Substitutions in a nanobody against a 4'-phosphopantetheinyl transferase domain

The target is a 4'-phosphopantetheinyl transferase domain-containing protein from Umbelopsis.

Target sequence: MLLGIGVDIVHLPRIAKILTRRQNNCHLLCRRILSSKEQADFQARFPNAVKSNHTEADPNVVRFLATCWSIKEAMYKAMYPERKLTWKEVTVDRIAGGKPRAILAGQDKSIHTHISVSHDGDYAVAYAVIEKL

Starting nanobody, numbered sequentially along the chain: QVKLQESGGGLVQPGESLTLSCAVSVRNFSKYFAGWYRQAPGKQREMVASIISKSLILYLDSVKGRFTVSRDNTKNTVKLQMNSLKPEDTAIYYCNAGPLDPDDDEDYWGQGTQVTVSS

Folding the sequences together gives this model.
Amino acid sequence: MLLGIGVDIVHLPRIAKILTRRQNNCHLLCRRILSSKEQADFQARFPNAVKSNHTEADPNVVRFLATCWSIKEAMYKAMYPERKLTWKEVTVDRIAGGKPRAILAGQDKSIHTHISVSHDGDYAVAYAVIEKL
Amino acid sequence: QVKLQESGGGLVQPGESLTLSCAVSVRNFSKYFAGWYRQAPGKQREMVASIISKSLILYLDSVKGRFTVSRDNTKNTVKLQMNSLKPEDTAIYYCNAGPLDPDDDEDYWGQGTQVTVSS
């Protein structure tokens, strides 16, 4: 049974601007939107990006955060209004071959999520399809 | 396989200019971010300049106004024009590129080209 579909579009310059507006913005954004697993993955991949003194926008960091942001927004829209997801209830990781997937917090094995993301120009788009088997 | 080849490094005097070039062997370069990092001895690698999109170009603060990054999607090249070079710009400069599409989460690096600004 289809529970919902969500789509979100992210403007990459907006993500970069959030990261560069003030010192520590990358660290603060990561703490706000990333789950504990995603924060560990981010720290392992970008150890310098979370240092308290300086965080510079970096294309790999922008790509990582824009991907997480767009997927979580799409997931939120797919479950709204029946369930109002928080940022940390969704964990984005990758399966074999590098494709992103979204893991929803909880123990309901009947809930399956399907994600697709694409980029063109300044924009990233994420689709989320959520079904109950 | 994606390959990056840098050229244009060398030894220069303070105040002089250099142009670095990088050839990127991909089918659709317009779908890639591309740019330049540098690493001086004993220091961590740092982003110097990168083109994510035509509306989003990033620069290290200490090089703004002196360095210009550009790309040619027809020739699959990314270039770094370095003007008013200073001894502190001495480093190995690396070309970096990666797909914007998140289905491929890898990025790729060149072998590096040495830039030395004598003091």

Nothing here has been measured at the bench: the structures and all changes in binding are computed predictions.

It would seem from the prediction that D101F leaves affinity for the target much lower. In the parent, D101 of CDR3 only grazes the target's strand residues V117, S118 and H119, and the mutant cannot be placed on the target with any confidence. Such light contact does not explain so large a loss. Perhaps there is no room for a phenyl ring beside this strand, or the aspartate helps to shape the loop. We keep D101.

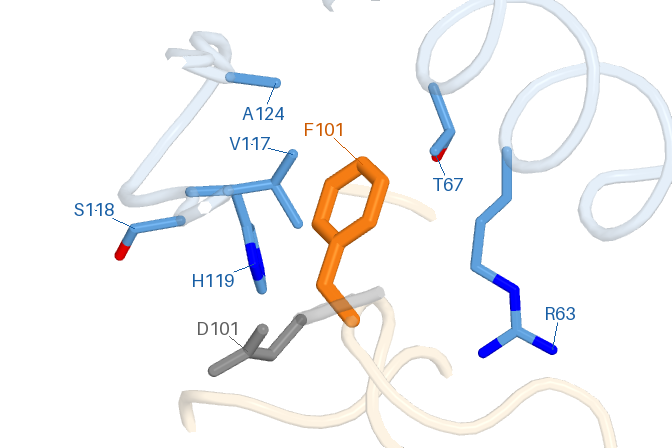
D101F near the target's V117, S118 and H119, with the old side chain in gray, the new one in orange and target residues in blue. The close-ups each come from a single predicted structure, whose polar contacts are dashed; the description keeps to bonds found in a majority of the models.

As a variant of the parent, P99E is predicted to be a weaker binder. P99, also in CDR3, makes a backbone hydrogen bond to R63 on a target helix, whereas the glutamate mutant has no reliable pose. An acid near an arginine looks attractive on paper, but the existing bond uses the main chain. Proline restricts that main chain, and I suspect the restraint is worth more here than a charge. The proline stays.

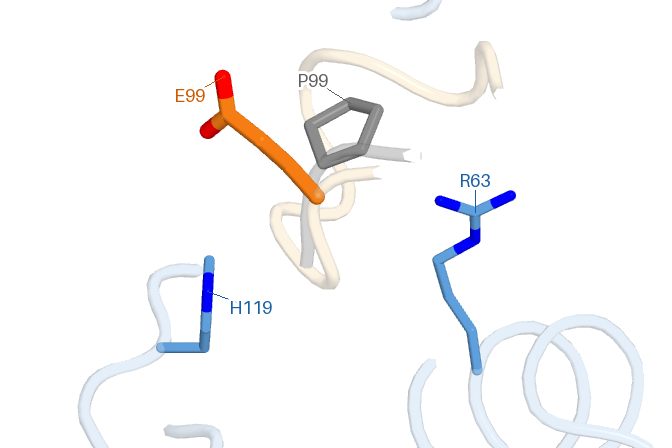
P99E with the target's R63 and H119.

Binding-wise, the L100T mutant is predicted to be severely impaired. The parent's L100 lies against the target's H119 and also hydrogen bonds to it through the backbone. With threonine, the model no longer settles on a convincing complex. Threonine is shorter, more polar and branched at the beta carbon, so it probably cannot cover the histidine ring as leucine does. The substitution is dropped.

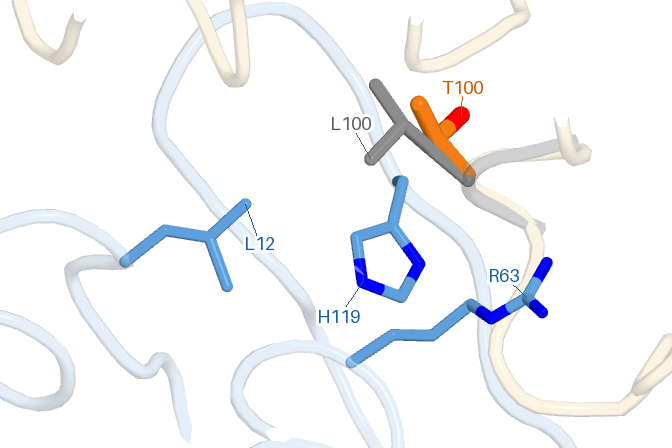
L100T laid onto the parent's pose, with the target's L12, R63 and H119.

L56M appears to leave the modelled affinity far lower. L56 in CDR2 rests on a small hydrophobic patch formed by the target's helical residues L12, P13 and A16, and the mutant's position on the target is uncertain. Methionine is hydrophobic too, but it is longer, unbranched and more flexible. The likely reading is that this patch needs the compact shape of leucine as well as its nonpolar surface, so L56 remains.

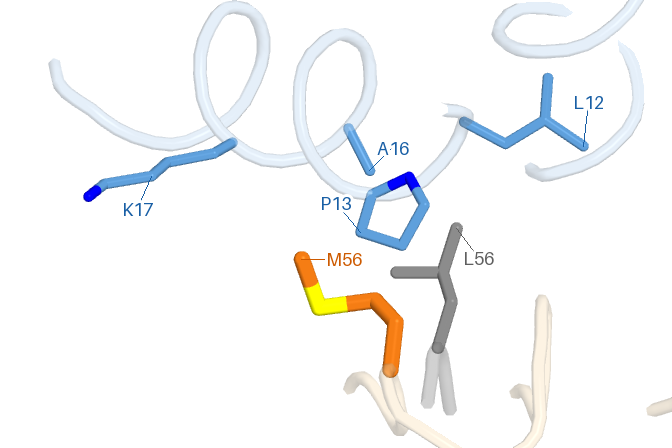
L56M beside the target's L12, P13, A16 and K17.

Relative to the parent, E106G is predicted to be a stronger binder. E106 in CDR3 makes only glancing contact with the target's R63, while the glycine forms a backbone hydrogen bond to it. Elsewhere in the loop, the binder's P102 gains contact with the target's S118, though L100 loses its backbone bond to the target's H119 and D107 its bond to the target's N60. Removing a long side chain that was doing little seems to let the main chain settle against the arginine. This mutant becomes the parent.

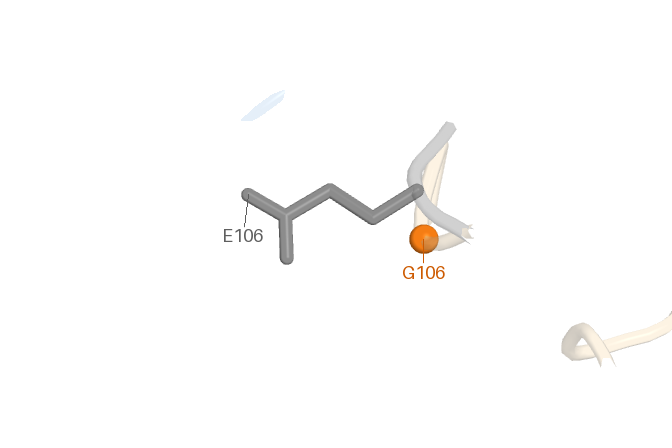
E106G, with no target residue close enough to be drawn.

In predicted binding, the S55P mutant is badly impaired. S55 in CDR2 hydrogen bonds to D122 in a target loop, and with proline there is no trustworthy pose to examine. Proline has neither a hydroxyl nor a backbone NH to offer a carboxylate, and its ring may also distort the CDR2 turn just before L56. Either could account for the loss, and we keep the serine.

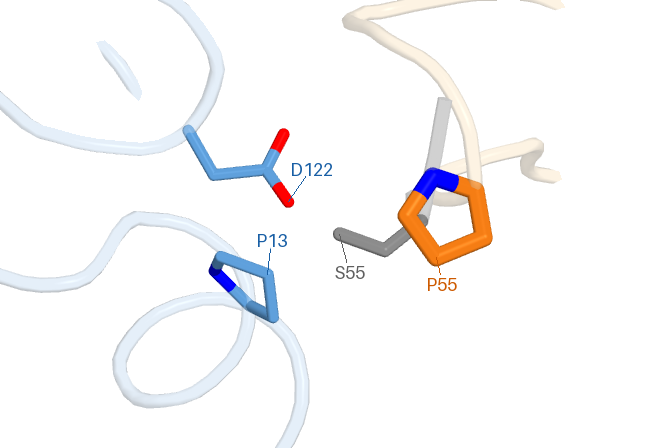
S55P with the target's P13 and D122.

It would seem that D103T leaves predicted affinity much lower. D103 of CDR3 sits at the edge of contact with the target's R94, G97, G98, K99, P100 and V117, and the threonine mutant does not dock convincingly. No specific bond explains this. The nearby arginine and lysine may favor a negative charge, or a beta-branched residue may be awkward in this part of the loop. The parent is unchanged.

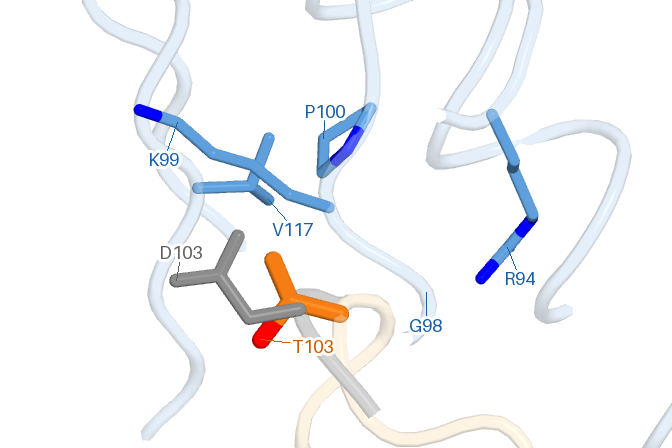
D103T near the target's R94, G98, K99, P100 and V117.

As a variant of the parent, I52M is computed to bind more strongly. I52 in CDR2 sits against the target's helical residues P59 and V62, and methionine touches the same residues, so the contacts alone do not explain the gain. A flexible, unbranched chain may simply fit this nonpolar surface more closely. Compare L56M, where methionine did poorly: a conservative substitution has to be judged at its own site. M52 is carried forward.

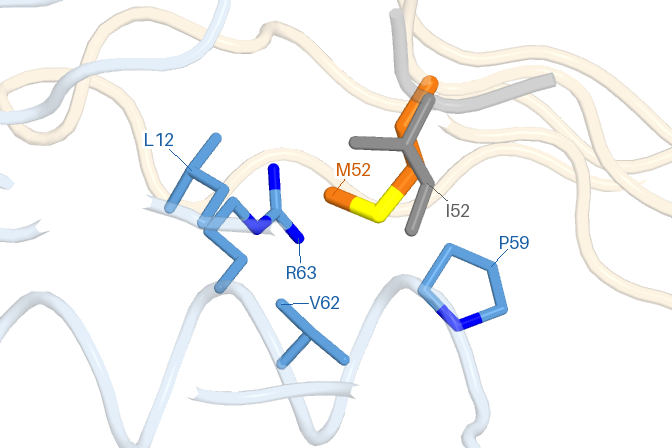
I52M with the target's L12, P59, V62 and R63.

Binding-wise, the S53T mutant is predicted to be improved. The parent's S53 in CDR2 hydrogen bonds to the target's D122. Threonine keeps that bond and also nestles against the aspartate, while the neighboring M52 now reaches the target's R63. The extra methyl group plausibly fills a little space without giving up the hydroxyl that the carboxylate accepts a bond from. T53 joins the parent.

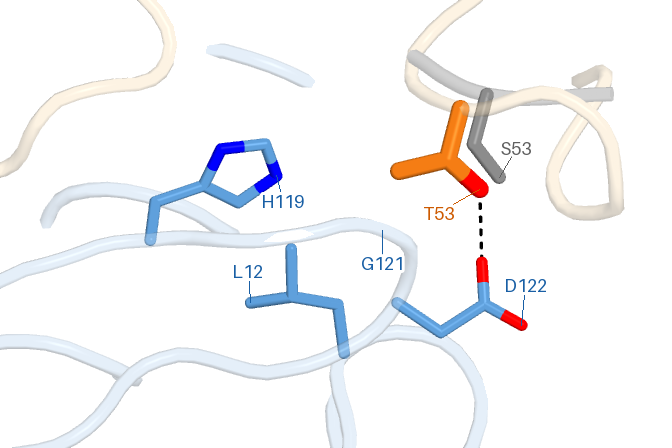
S53T with the target's L12, H119, G121 and D122.

Together, G106S and D107S appear to leave the modelled affinity higher. At position 106, serine preserves the glycine's backbone bond to the target's R63, so glycine itself is not required for it. D107 only skirts the target's N60 and R63, whereas S107 hydrogen bonds to N60. The preceding CDR3 residues also engage more closely: D104 and D105 gain backbone bonds to R63, and D105 comes to lie against the target's R45. Small, neutral side chains may let this stretch sit closer to the target, but we cannot divide the credit between the substitutions. Both are carried forward.

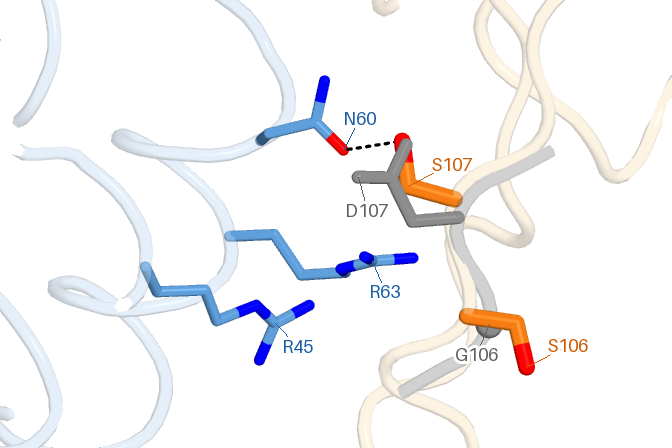
G106S and D107S with the target's R45, N60 and R63.

Against this parent, F33W is predicted to be a much weaker binder. F33 in CDR1 lies over the target's P59, N60 and R63, and tryptophan covers the same residues. There are even new backbone bonds, from the binder's D101 to the target's R63 and from D103 to the target's K99. However, the binder's N96 loses its hydrogen bond to N60, framework Q44 no longer lies against the target's N48, and P102 leaves the target's T67. I infer that the larger ring shifts how the whole nanobody sits, at a cost the new bonds do not repay. F33 stays.

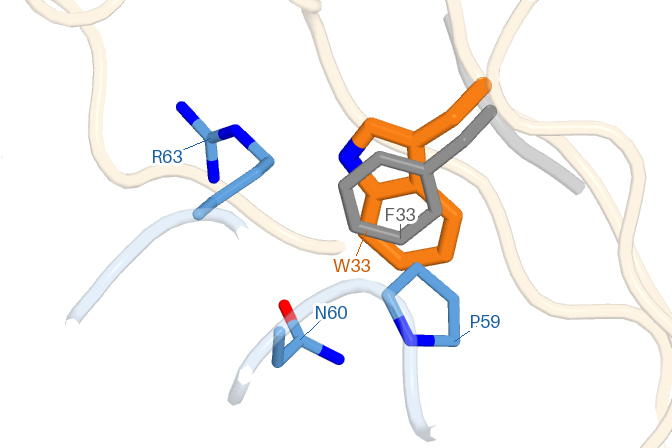
F33W with the target's P59, N60 and R63.

For P99Y, the computed binding is impaired. Tyrosine retains the proline's backbone bond to the target's R63, and the binder's L100 recovers its backbone bond to the target's H119, so the contacts offer no explanation. Glutamate and tyrosine have very different chemistry and both fare worse here, which suggests that what matters is proline's hold on the shape of CDR3. We keep P99.

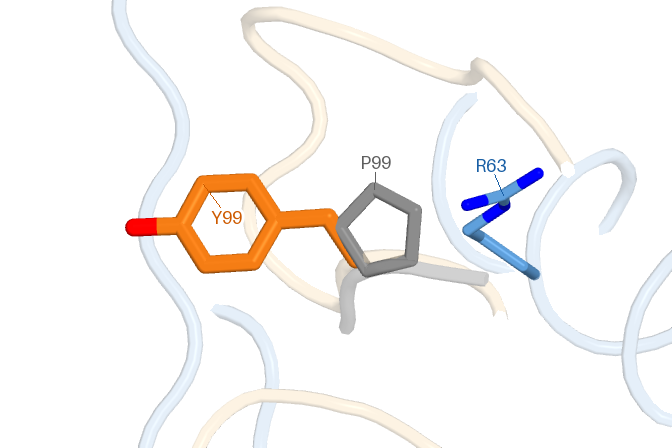
P99Y beside the target's R63.

It would seem that L100G leaves predicted affinity far lower. Glycine makes a backbone bond to the target's H119 but has no side chain to lay against it as leucine does. The binder's P99 and S106 also lose their backbone bonds to the target's R63, and N96 its bond to the target's N60. Taken with L100T, this points to leucine's hydrophobic bulk as an anchor that holds the surrounding loop in place. The leucine is retained.

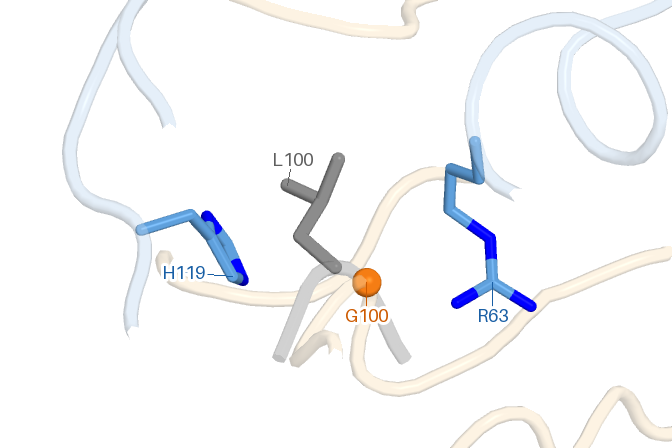
L100G with the target's R63 and H119.

As a variant of the parent, F33H is expected to bind more weakly. Histidine still lies on the target's P59 and forms a hydrogen bond to N60, but it gives up the phenylalanine's close packing with N60 and R63. In CDR3, D101 gains a backbone bond to the target's R63, while P102 loses the target's T67 and D105 loses both its backbone bond and its packing with the target's R45. With a larger ring and a smaller, more polar one both disfavored, phenylalanine appears to have the right size and character, and it stays.

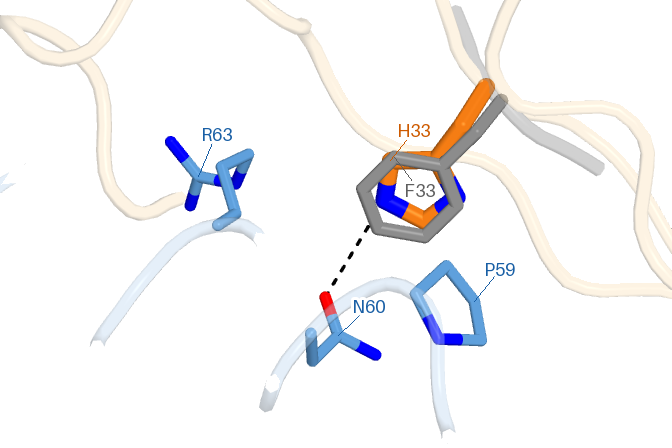
F33H with the target's P59, N60 and R63.

Binding-wise, the double mutant S50V and D104W is predicted to be greatly impaired. In CDR2, valine touches the target's P59 just as serine does. In CDR3, tryptophan keeps the aspartate's backbone bond to the target's R63 and adds packing against the target's R63, T67, R94 and P100, while the binder's L100 and D101 gain hydrogen bonds to the target's H119. Against this, P102 loses its backbone bond to the target's R94 and its contact with S118, and Q44 its packing with the target's N48. The indole may be displacing the loop from a better position, though the valine could equally be responsible. Neither is kept.

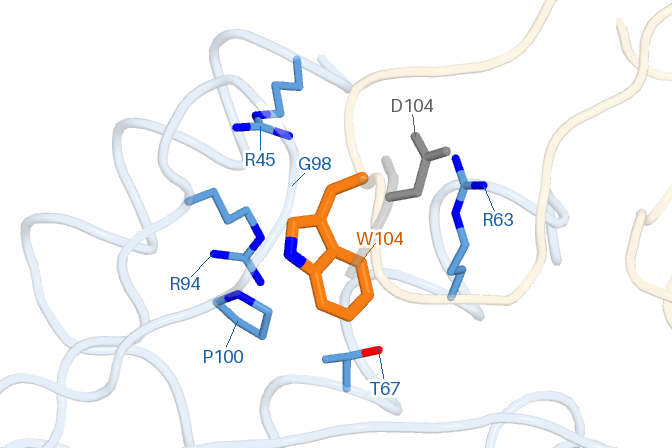
D104W with the target's R45, R63, T67, R94, G98 and P100, the parent laid onto the mutant's pose.

The best design overall carries I52M, S53T, E106S and D107S. It is predicted to bind far better than the starting nanobody, and its interface is modelled with confidence.

Final sequence: QVKLQESGGGLVQPGESLTLSCAVSVRNFSKYFAGWYRQAPGKQREMVASIMTKSLILYLDSVKGRFTVSRDNTKNTVKLQMNSLKPEDTAIYYCNAGPLDPDDDSSYWGQGTQVTVSS

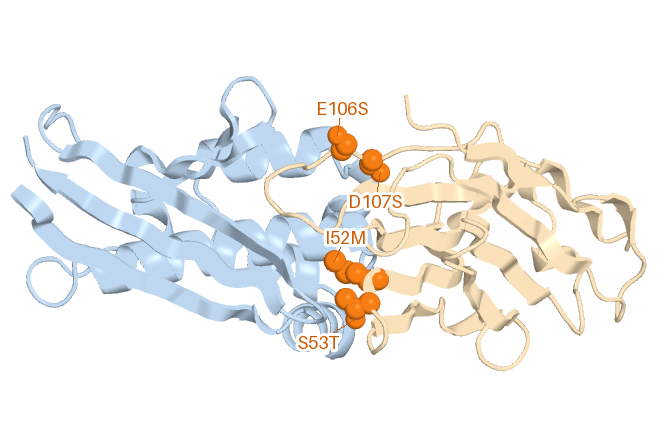
The final complex, with the target in pale blue, the binder in pale orange and side chains that differ from the start as orange spheres.

The predictions favor a binder that covers the target's P59, N60, V62 and R63 with well-fitted nonpolar side chains: phenylalanine at 33 and methionine at 52. They favor leucine at 56 for the target's L12, P13 and A16, and leucine at 100 for its H119. The target's D122 is best met by small hydroxyl residues, threonine at 53 and serine at 55. Framework Y37 and Q44 add hydrogen bonds to the target's D58 and N48, though neither was varied.

In CDR3, the target's R63 is held largely through the backbone of binder residues 99, 104, 105 and 106, and the preferred loop has proline at 99 and serines at 106 and 107, with S107 and N96 bonding to the target's N60. P102 lies against the target's T67 and V117 to H119, and D105 forms salt bridges with its R45 and R94; these positions were also left unvaried. The predictions argue against changing the ring at 33, shrinking L100, swapping L56 for methionine, putting proline at 55, or treating the lightly touching D101 and D103 as free positions. They also discourage adding bulk just to make new contacts, since the modelled gains here come from modest changes that preserve the existing fit.